The surface covered by this minibinder was mainly a helix near the C-terminus of a Bacteroidota solute-binding protein family 3/N-terminal domain-containing protein, where leucines lie among polar and charged side chains, along with neighbouring loop residues. All structures and binding effects here were computed, and only experiments could confirm them.

Target: MKFYVLLAFLVTACNFPKDPENTFENAQEHQLKIGVTENIPFTSKNEEGKEIDFLKEFARSENLETEFIYGSESDLIEKLEKREIAILAGGFDKNTIWVKKAGLSRPYDSVHVFLIPKGENKLLQHLELFIHKNKQP

Starting binder: MSKEERKEIILEALNSPEFSGKNEVVKEIYEQLLKEGLDDEELIEMFLDFFKRQYEEEEDEENKRDYGFGIKVMKALLEN

The two are predicted to dock like this:
Amino acid sequence: MKFYVLLAFLVTACNFPKDPENTFENAQEHQLKIGVTENIPFTSKNEEGKEIDFLKEFARSENLETEFIYGSESDLIEKLEKREIAILAGGFDKNTIWVKKAGLSRPYDSVHVFLIPKGENKLLQHLELFIHKNKQP
Amino acid sequence: MSKEERKEIILEALNSPEFSGKNEVVKEIYEQLLKEGLDDEELIEMFLDFFKRQYEEEEDEENKRDYGFGIKVMKALLEN
């Protein structure tokens, strides 16, 4: 009884939206493009900062090469909407004004998040698994 | 239900022909979790949180309904 009920639930409930732009697959074939707006100590010039270090480790764990693209917050949000970057880093807060234009990761420390193109669920879930594994008990 | 029984149910469902092609992201992440030795309860909680956040953000009625059903399934798995 319970096995068939759980199987039916899994089959029917796991039909969620596909990744419209295949962002994770594109990063596998090319580079993971990471937009960076400077916000010390999270992100700084020369590919330094705690968020940049974190995303380098994420990319390494996924066998992805990275490209960092610096810009203003508004310019990078626009690139994110156009899927020209895959992740936007800059010490964004879970209460960011950009929630209507970007998907948010789960917080990596209770407050701060990464921004992802909306609907790119595969990339987001891979990133969130990495965030989960790097939490301290 | 024991952790081992739940794990068997999830693996059977993920590897079934009925599931093939419908939810590859869930399957991919679950398999990666198993390779890294994480508990399947952690996966279920991660997807529950994911579905809740997508539900809140989603404006398309059909997608929102799908995420809502995902919430129900993950909660049911945690209760068993």
């Amino acid at each position: 009884m319970k096995f068939y009920v759980l199987l039916a639930f899994l089959v029917t409930a796991c039909n969620f939206p596909k990744d419209p732009e295949n962002t994770f697959e594109n990063a596998q074939e090319h580079q993971l493009k990471i937009g960076v707006t400077e916000n010390i100590p999270f992100t700084s010039k020369n590919e330094e900062g705690k968020e940049i270090d974190f995303l380098k480790e994420f990319a390494r764990s996924e066998n992805l090469e990275t490209e960092f693209i610096y810009g203003s917050e508004s310019d990078l949000i626009e690139k994110l909407e156009k899927r020209e970057i895959a992740i936007l880093a800059g010490g964004f807060d879970k209460n960011t004004i950009w929630v209507k234009k970007a998907g948010l990761s789960r917080p990596y420390d209770s407050v701060h998040v990464f921004l992802i193109p909306k609907g790119e669920n595969k990339l987001l879930q891979h990133l969130e698994l990495f965030i989960h594994k790097n939490k301290q008990p | 239900m024991s952790k081992e029984e739940r794990k068997e149910i999830i693996l059977e469902a993920l590897n079934s022909p009925e599931f093939s092609g419908k939810n590859e992201v869930v399957k991919e992440i679950y398999e990666q979790l198993l390779k890294e030795g994480l508990d399947d309860e952690e996966l279920i909680e991660m997807f529950l949180d994911f579905f809740k956040r997508q539900y809140e953000e989603e404006e398309d009625e059909e997608n929102k309904r799908d995420y809502g059903f995902g919430i129900k399934v993950m909660k049911a798995l945690l209760e068993n």

The binder had 80 residues, so higher numbers always belong to the target; lower ones are the binder's unless stated otherwise. Each variant was compared with the parent sequence, meaning the best design up to that point.

F47→W, in helix 3, gave much higher predicted affinity. Phenylalanine had touched only target Q125, whereas the larger indole spanned Q125 and L129, probably burying more nonpolar surface. The binder shifted, with N23 and V26 leaving target F16 while D40 and L43 reached H132. This variant became the parent sequence.

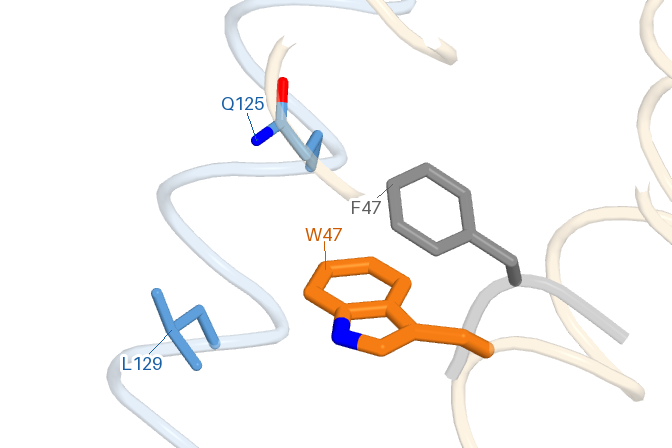
F47→W beside target Q125 and L129, with the old binder overlaid on the new pose, the old side chain gray, the new one orange and target residues blue. Throughout, dashed lines are the polar contacts of just the one model drawn; only those that persist from model to model count as bonds in the text.

With M46→Y in helix 3, predicted affinity was much lower. Methionine had rested against R106, E128 and H132. Tyrosine hydrogen-bonded to E128 and added Q125 and L129, but lost H132 in a different pose, suggesting that the rigid ring did not fit the original arrangement.

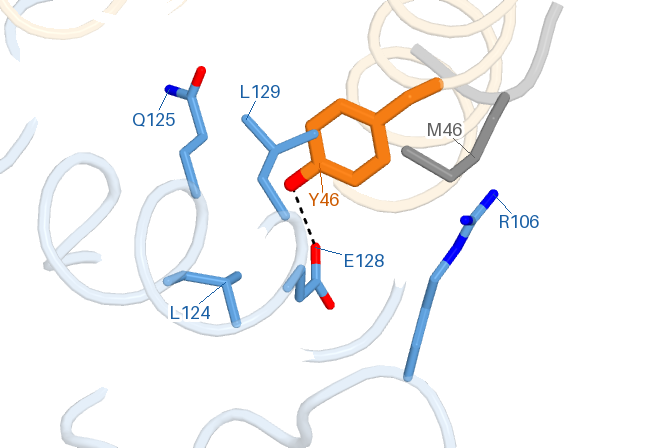
M46→Y overlaid near target R106, Q125, E128 and L129.

I29→Q in helix 2 lowered predicted affinity sharply. Isoleucine had lain against Q125; glutamine hydrogen-bonded to that residue's backbone and touched L129 as the binder repositioned. The polar bond apparently made a poor substitute for branched, nonpolar packing.

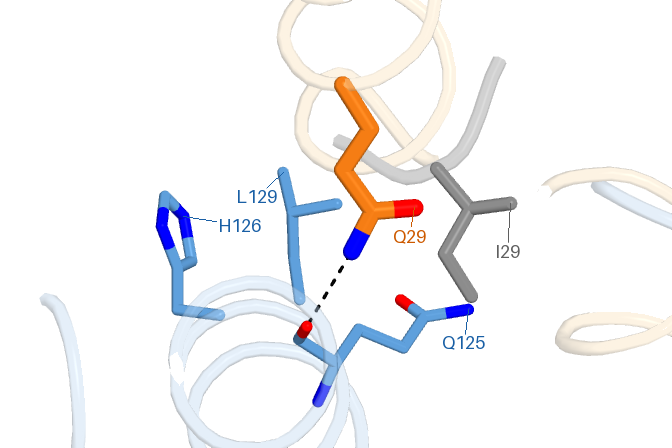
I29→Q overlaid near target Q125, H126 and L129.

The pair Q32→R + N63→S, in helices 2 and 4, came out far lower in predicted affinity. Position 32 traded packing on L129 for a salt bridge to target E62, and the pose shifted. Position 63 had no stable contact either way, which points toward the arginine, though neither swap was tested alone.

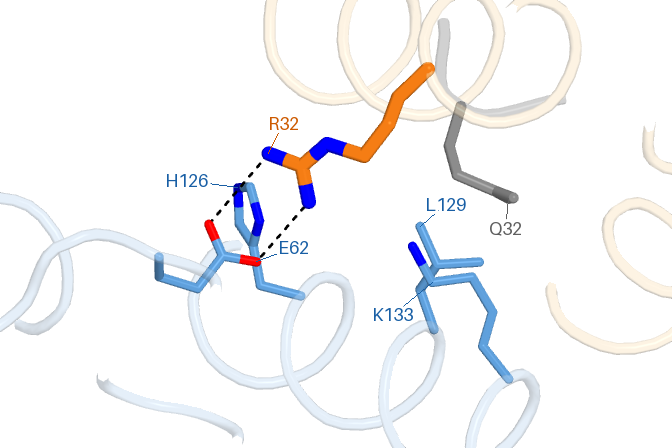
Q32→R overlaid near target E62, H126, L129 and K133.

For D40→L + Q54→L, predicted affinity was much lower. Loop residue 40 lost its hydrogen bond to H132, and position 54 in helix 3 lost its bond to N121 while still touching it. The pose changed too. Leucine's side chain cannot hydrogen-bond, and either loss could have mattered.

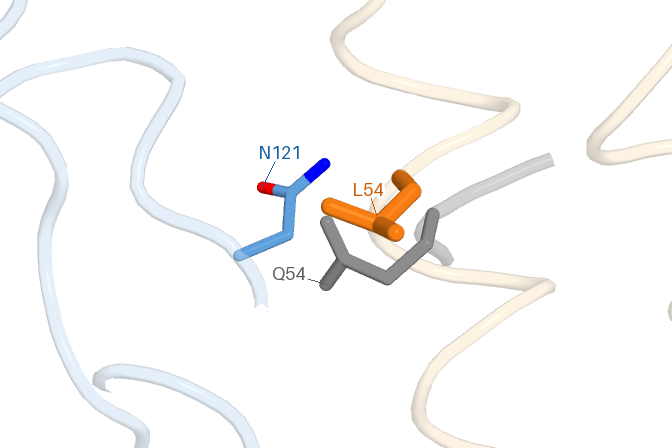
Q54→L overlaid beside target N121.

E42→R in helix 3 left predicted affinity about the same and was not kept. Glutamate had leaned on H132 and arginine only grazed it, so that contact seemed to contribute little.

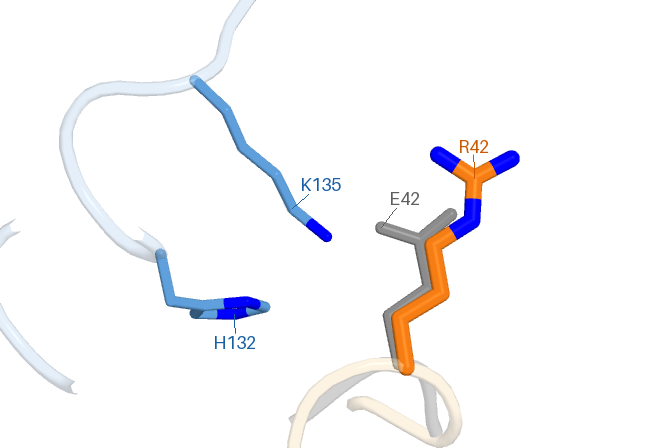
E42→R near target H132 and K135.

The swap I29→H brought much lower predicted affinity. In an altered pose, histidine met L129 instead of Q125. As with glutamine, a more polar residue seemed unable to stand in for isoleucine.

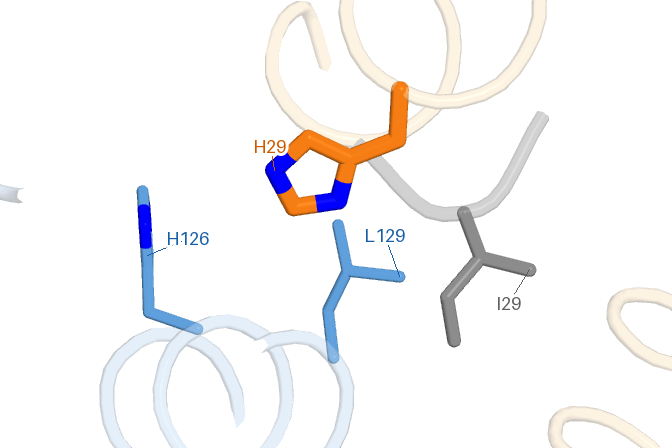
I29→H overlaid near target H126 and L129.

Predicted affinity was lower with F50→M in helix 3. Both side chains contacted L124 and Q125, so the partners alone did not explain it. A flat, rigid ring may have covered them better than a flexible chain.

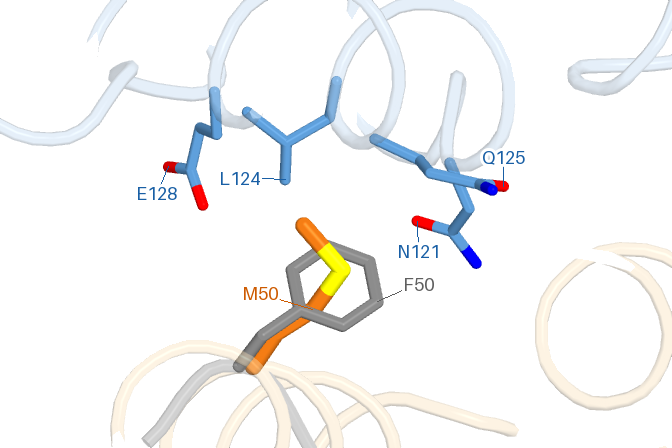
F50→M among target N121, L124, Q125 and E128.

L43→M, also in helix 3, made no real difference to predicted affinity. Either hydrophobic side chain sat against H132, while nearby M46 exchanged E128 for L129. The parent sequence kept its leucine.

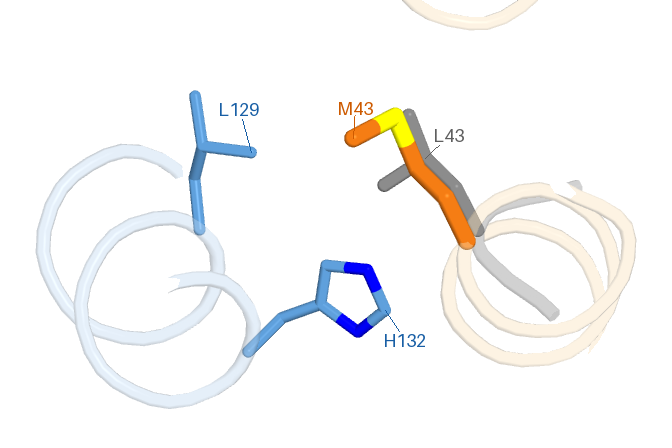
L43→M near target L129 and H132.

After the loop swap E59→K, predicted affinity was essentially unchanged. Neither residue held a lasting target contact, which probably left the charge reversal little to act on, and it was not carried forward.

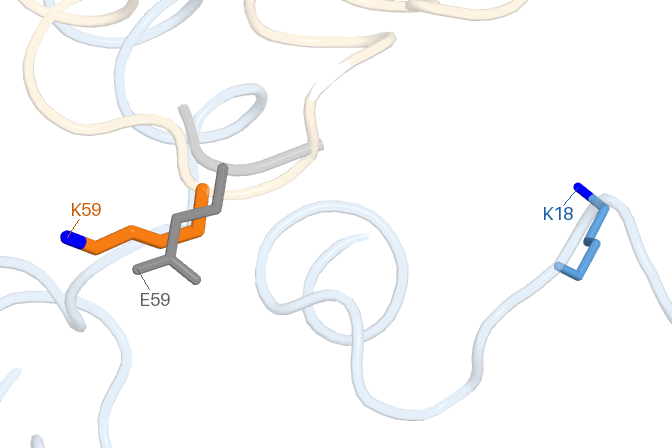
E59→K with target K18.

W47→F + E57→Q, both in helix 3, sent predicted affinity far lower. Position 47 lost L129, the pose shifted, and D40 and L43 let go of H132. Q57 brushed target V99, L104 and K118, where glutamate had made no stable contact. Undoing the tryptophan was the likely cause, given its earlier effect alone.

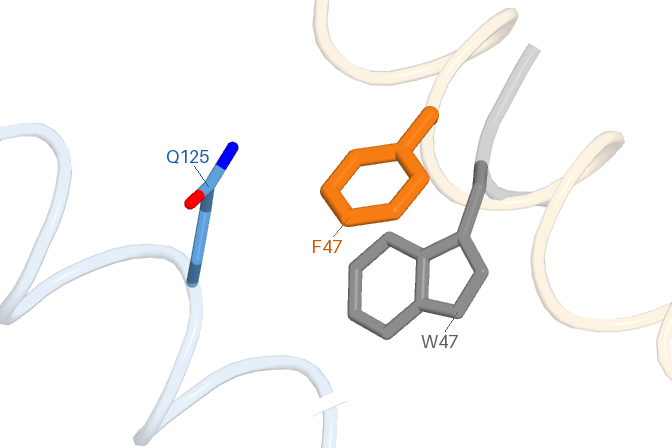
W47→F overlaid beside target Q125.

The E42→M variant had much lower predicted affinity. Methionine extended this position's contacts from H132 to R106 and L129 as well, but in a different pose. Since arginine had been tolerated, the trouble may have been a hydrophobic side chain favoring another arrangement. Extra contacts did not guarantee a better design.

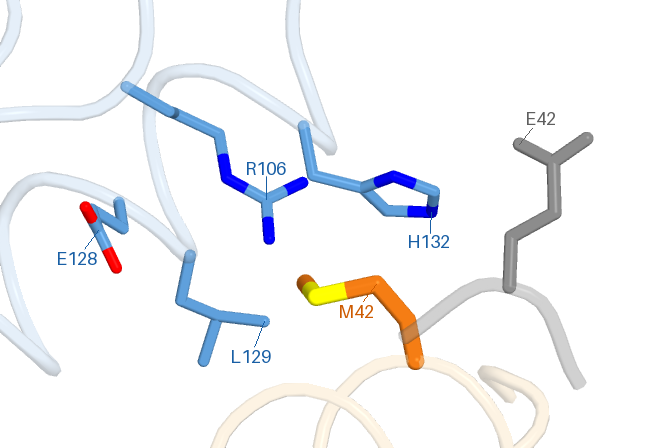
E42→M overlaid near target R106, E128, L129 and H132.

Combining W47→L + Y67→L lowered predicted affinity. L47 held neither Q125 nor L129, plausibly because it was too short. In helix 4, position 67 went from skimming N121 to resting on target F16 as the binder settled differently. The two effects could not be separated.

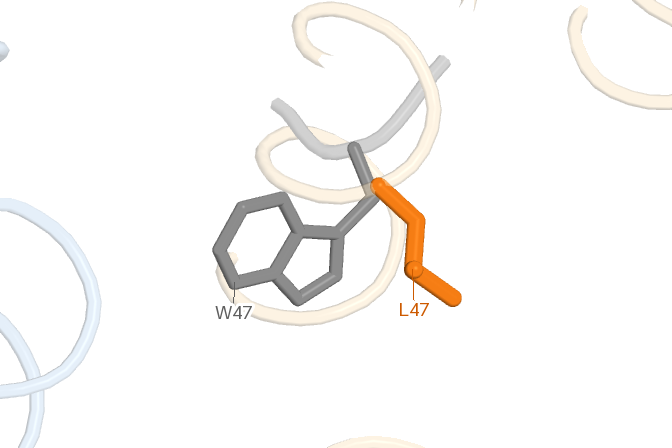
W47→L overlaid on the new pose, with no target residue close enough to draw.

With the loop swap E36→W, predicted affinity was higher. A salt bridge to K133 gave way to packing against both L129 and K133. Exposed salt bridges are often worth little, and the indole probably gained more by covering the leucine and the lysine's hydrocarbon stem. W36 joined W47 in the parent sequence.

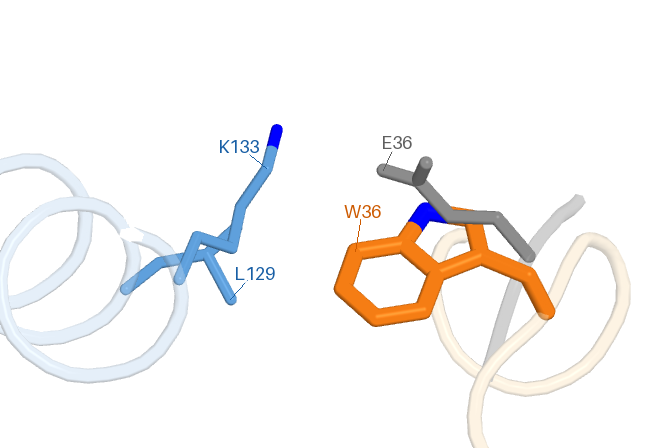
E36→W beside target L129 and K133.

E42→K + Q54→R moved predicted affinity higher. Lysine gave up glutamate's salt bridge to K135 and most of its contact with H132. Where Q54 had by now only rested against N121, arginine also hydrogen-bonded to it and reached L124. That suits a long side chain with a polar tip, although neither swap was isolated. Both entered the parent sequence.

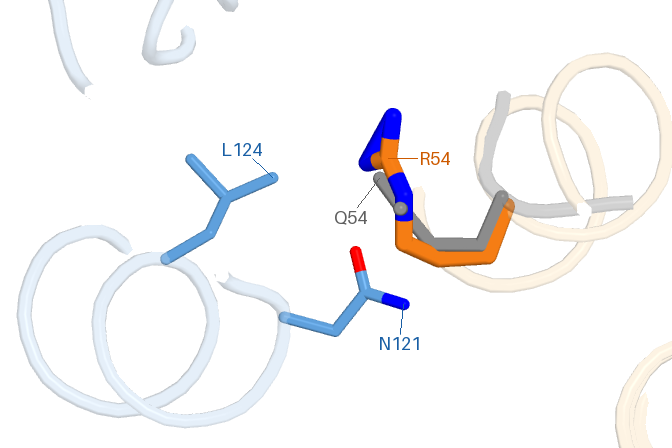
Q54→R beside target N121 and L124.

F50→S made predicted affinity much lower. Little serine lost the ring's hold on L124 and Q125 and scarcely reached E128, probably leaving a gap. Binder E24 gained a salt bridge to K122 but also approached the like charge of target E25.

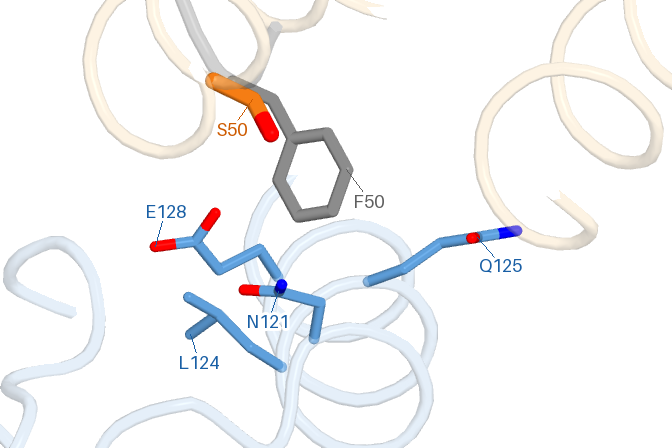
F50→S among target N121, L124, Q125 and E128.

Predicted affinity was also far lower for F50→D. No reliable pose emerged, so its contacts could not be read. Placing a charge where a ring had covered L124 and Q125 would be expected to carry a heavy desolvation cost.

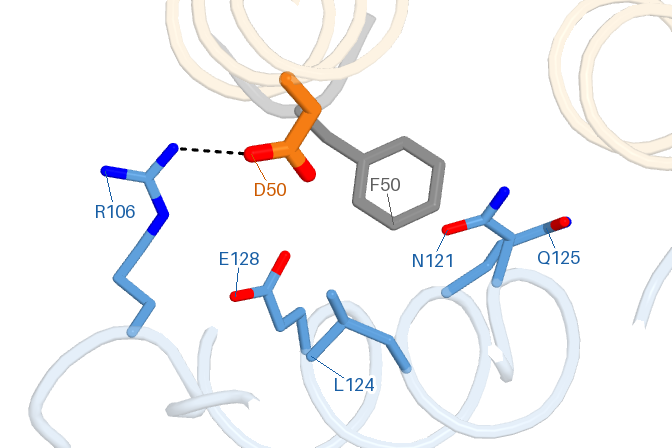
F50→D with target R106, N121, L124, Q125 and E128.

The double swap E24→Y + D49→R, in helices 2 and 3, yielded much lower predicted affinity. Position 24 lost only a glancing contact with K122, whereas position 49 went from a salt bridge with R106 to facing it with a like charge. Binder E28 also lost its hydrogen bond to Q125. Repulsion was the likeliest cause, though untested alone.

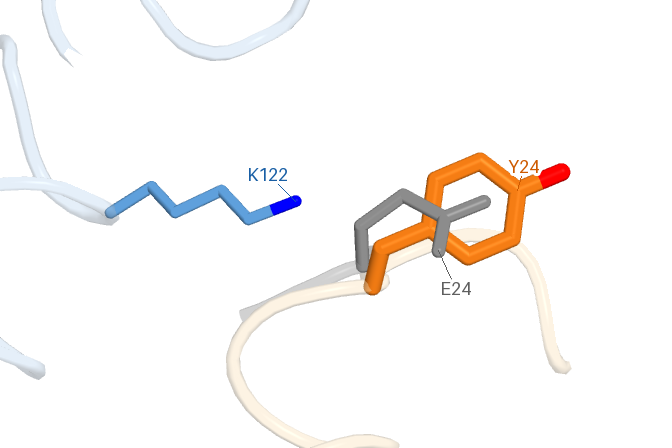
E24→Y near target K122.

N63→Q in helix 4 kept predicted affinity roughly level. Asparagine had no persistent contact and glutamine merely brushed target K18, so the parent sequence stayed as it was.

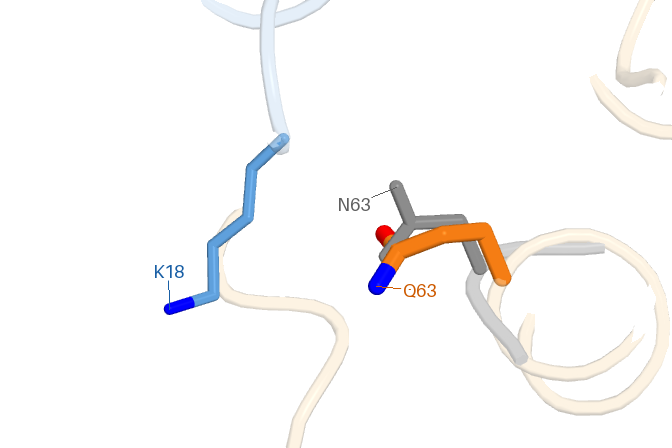
N63→Q near target K18.

The best design overall carried E36→W + E42→K + F47→W + Q54→R, with a confidently modelled interface and much higher predicted affinity than the start.

Final binder: MSKEERKEIILEALNSPEFSGKNEVVKEIYEQLLKWGLDDEKLIEMWLDFFKRRYEEEEDEENKRDYGFGIKVMKALLEN

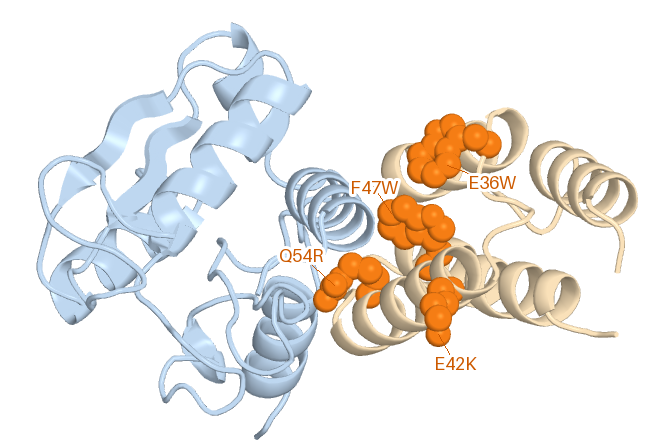
The final complex, with the target pale blue, the binder pale orange and side chains that differ from the start as orange spheres.

For this target, the predictions favored large aromatic side chains over the helix's nonpolar patches: binder W47 on Q125 and L129, F50 on L124 and Q125, and W36 on L129 and K133. Beside them, they preferred branched, nonpolar I29 against Q125 and flexible M46 against R106 and H132, with either leucine or methionine at 43.

Around that core, the favored design matched polar partners, pairing binder D49 with R106, D40 with H132 and R54 with N121, though the evidence for these came from paired swaps. Its salt bridges from E28 to K122 and R53 to E128 were never tested directly. Positions 59 and 63 appeared to matter little, and 42 accepted either charge. The predictions argued against smaller residues at 47 or 50, polar ones at 29, tyrosine at 46, methionine at 42 and, probably, a positive charge at 49 facing R106.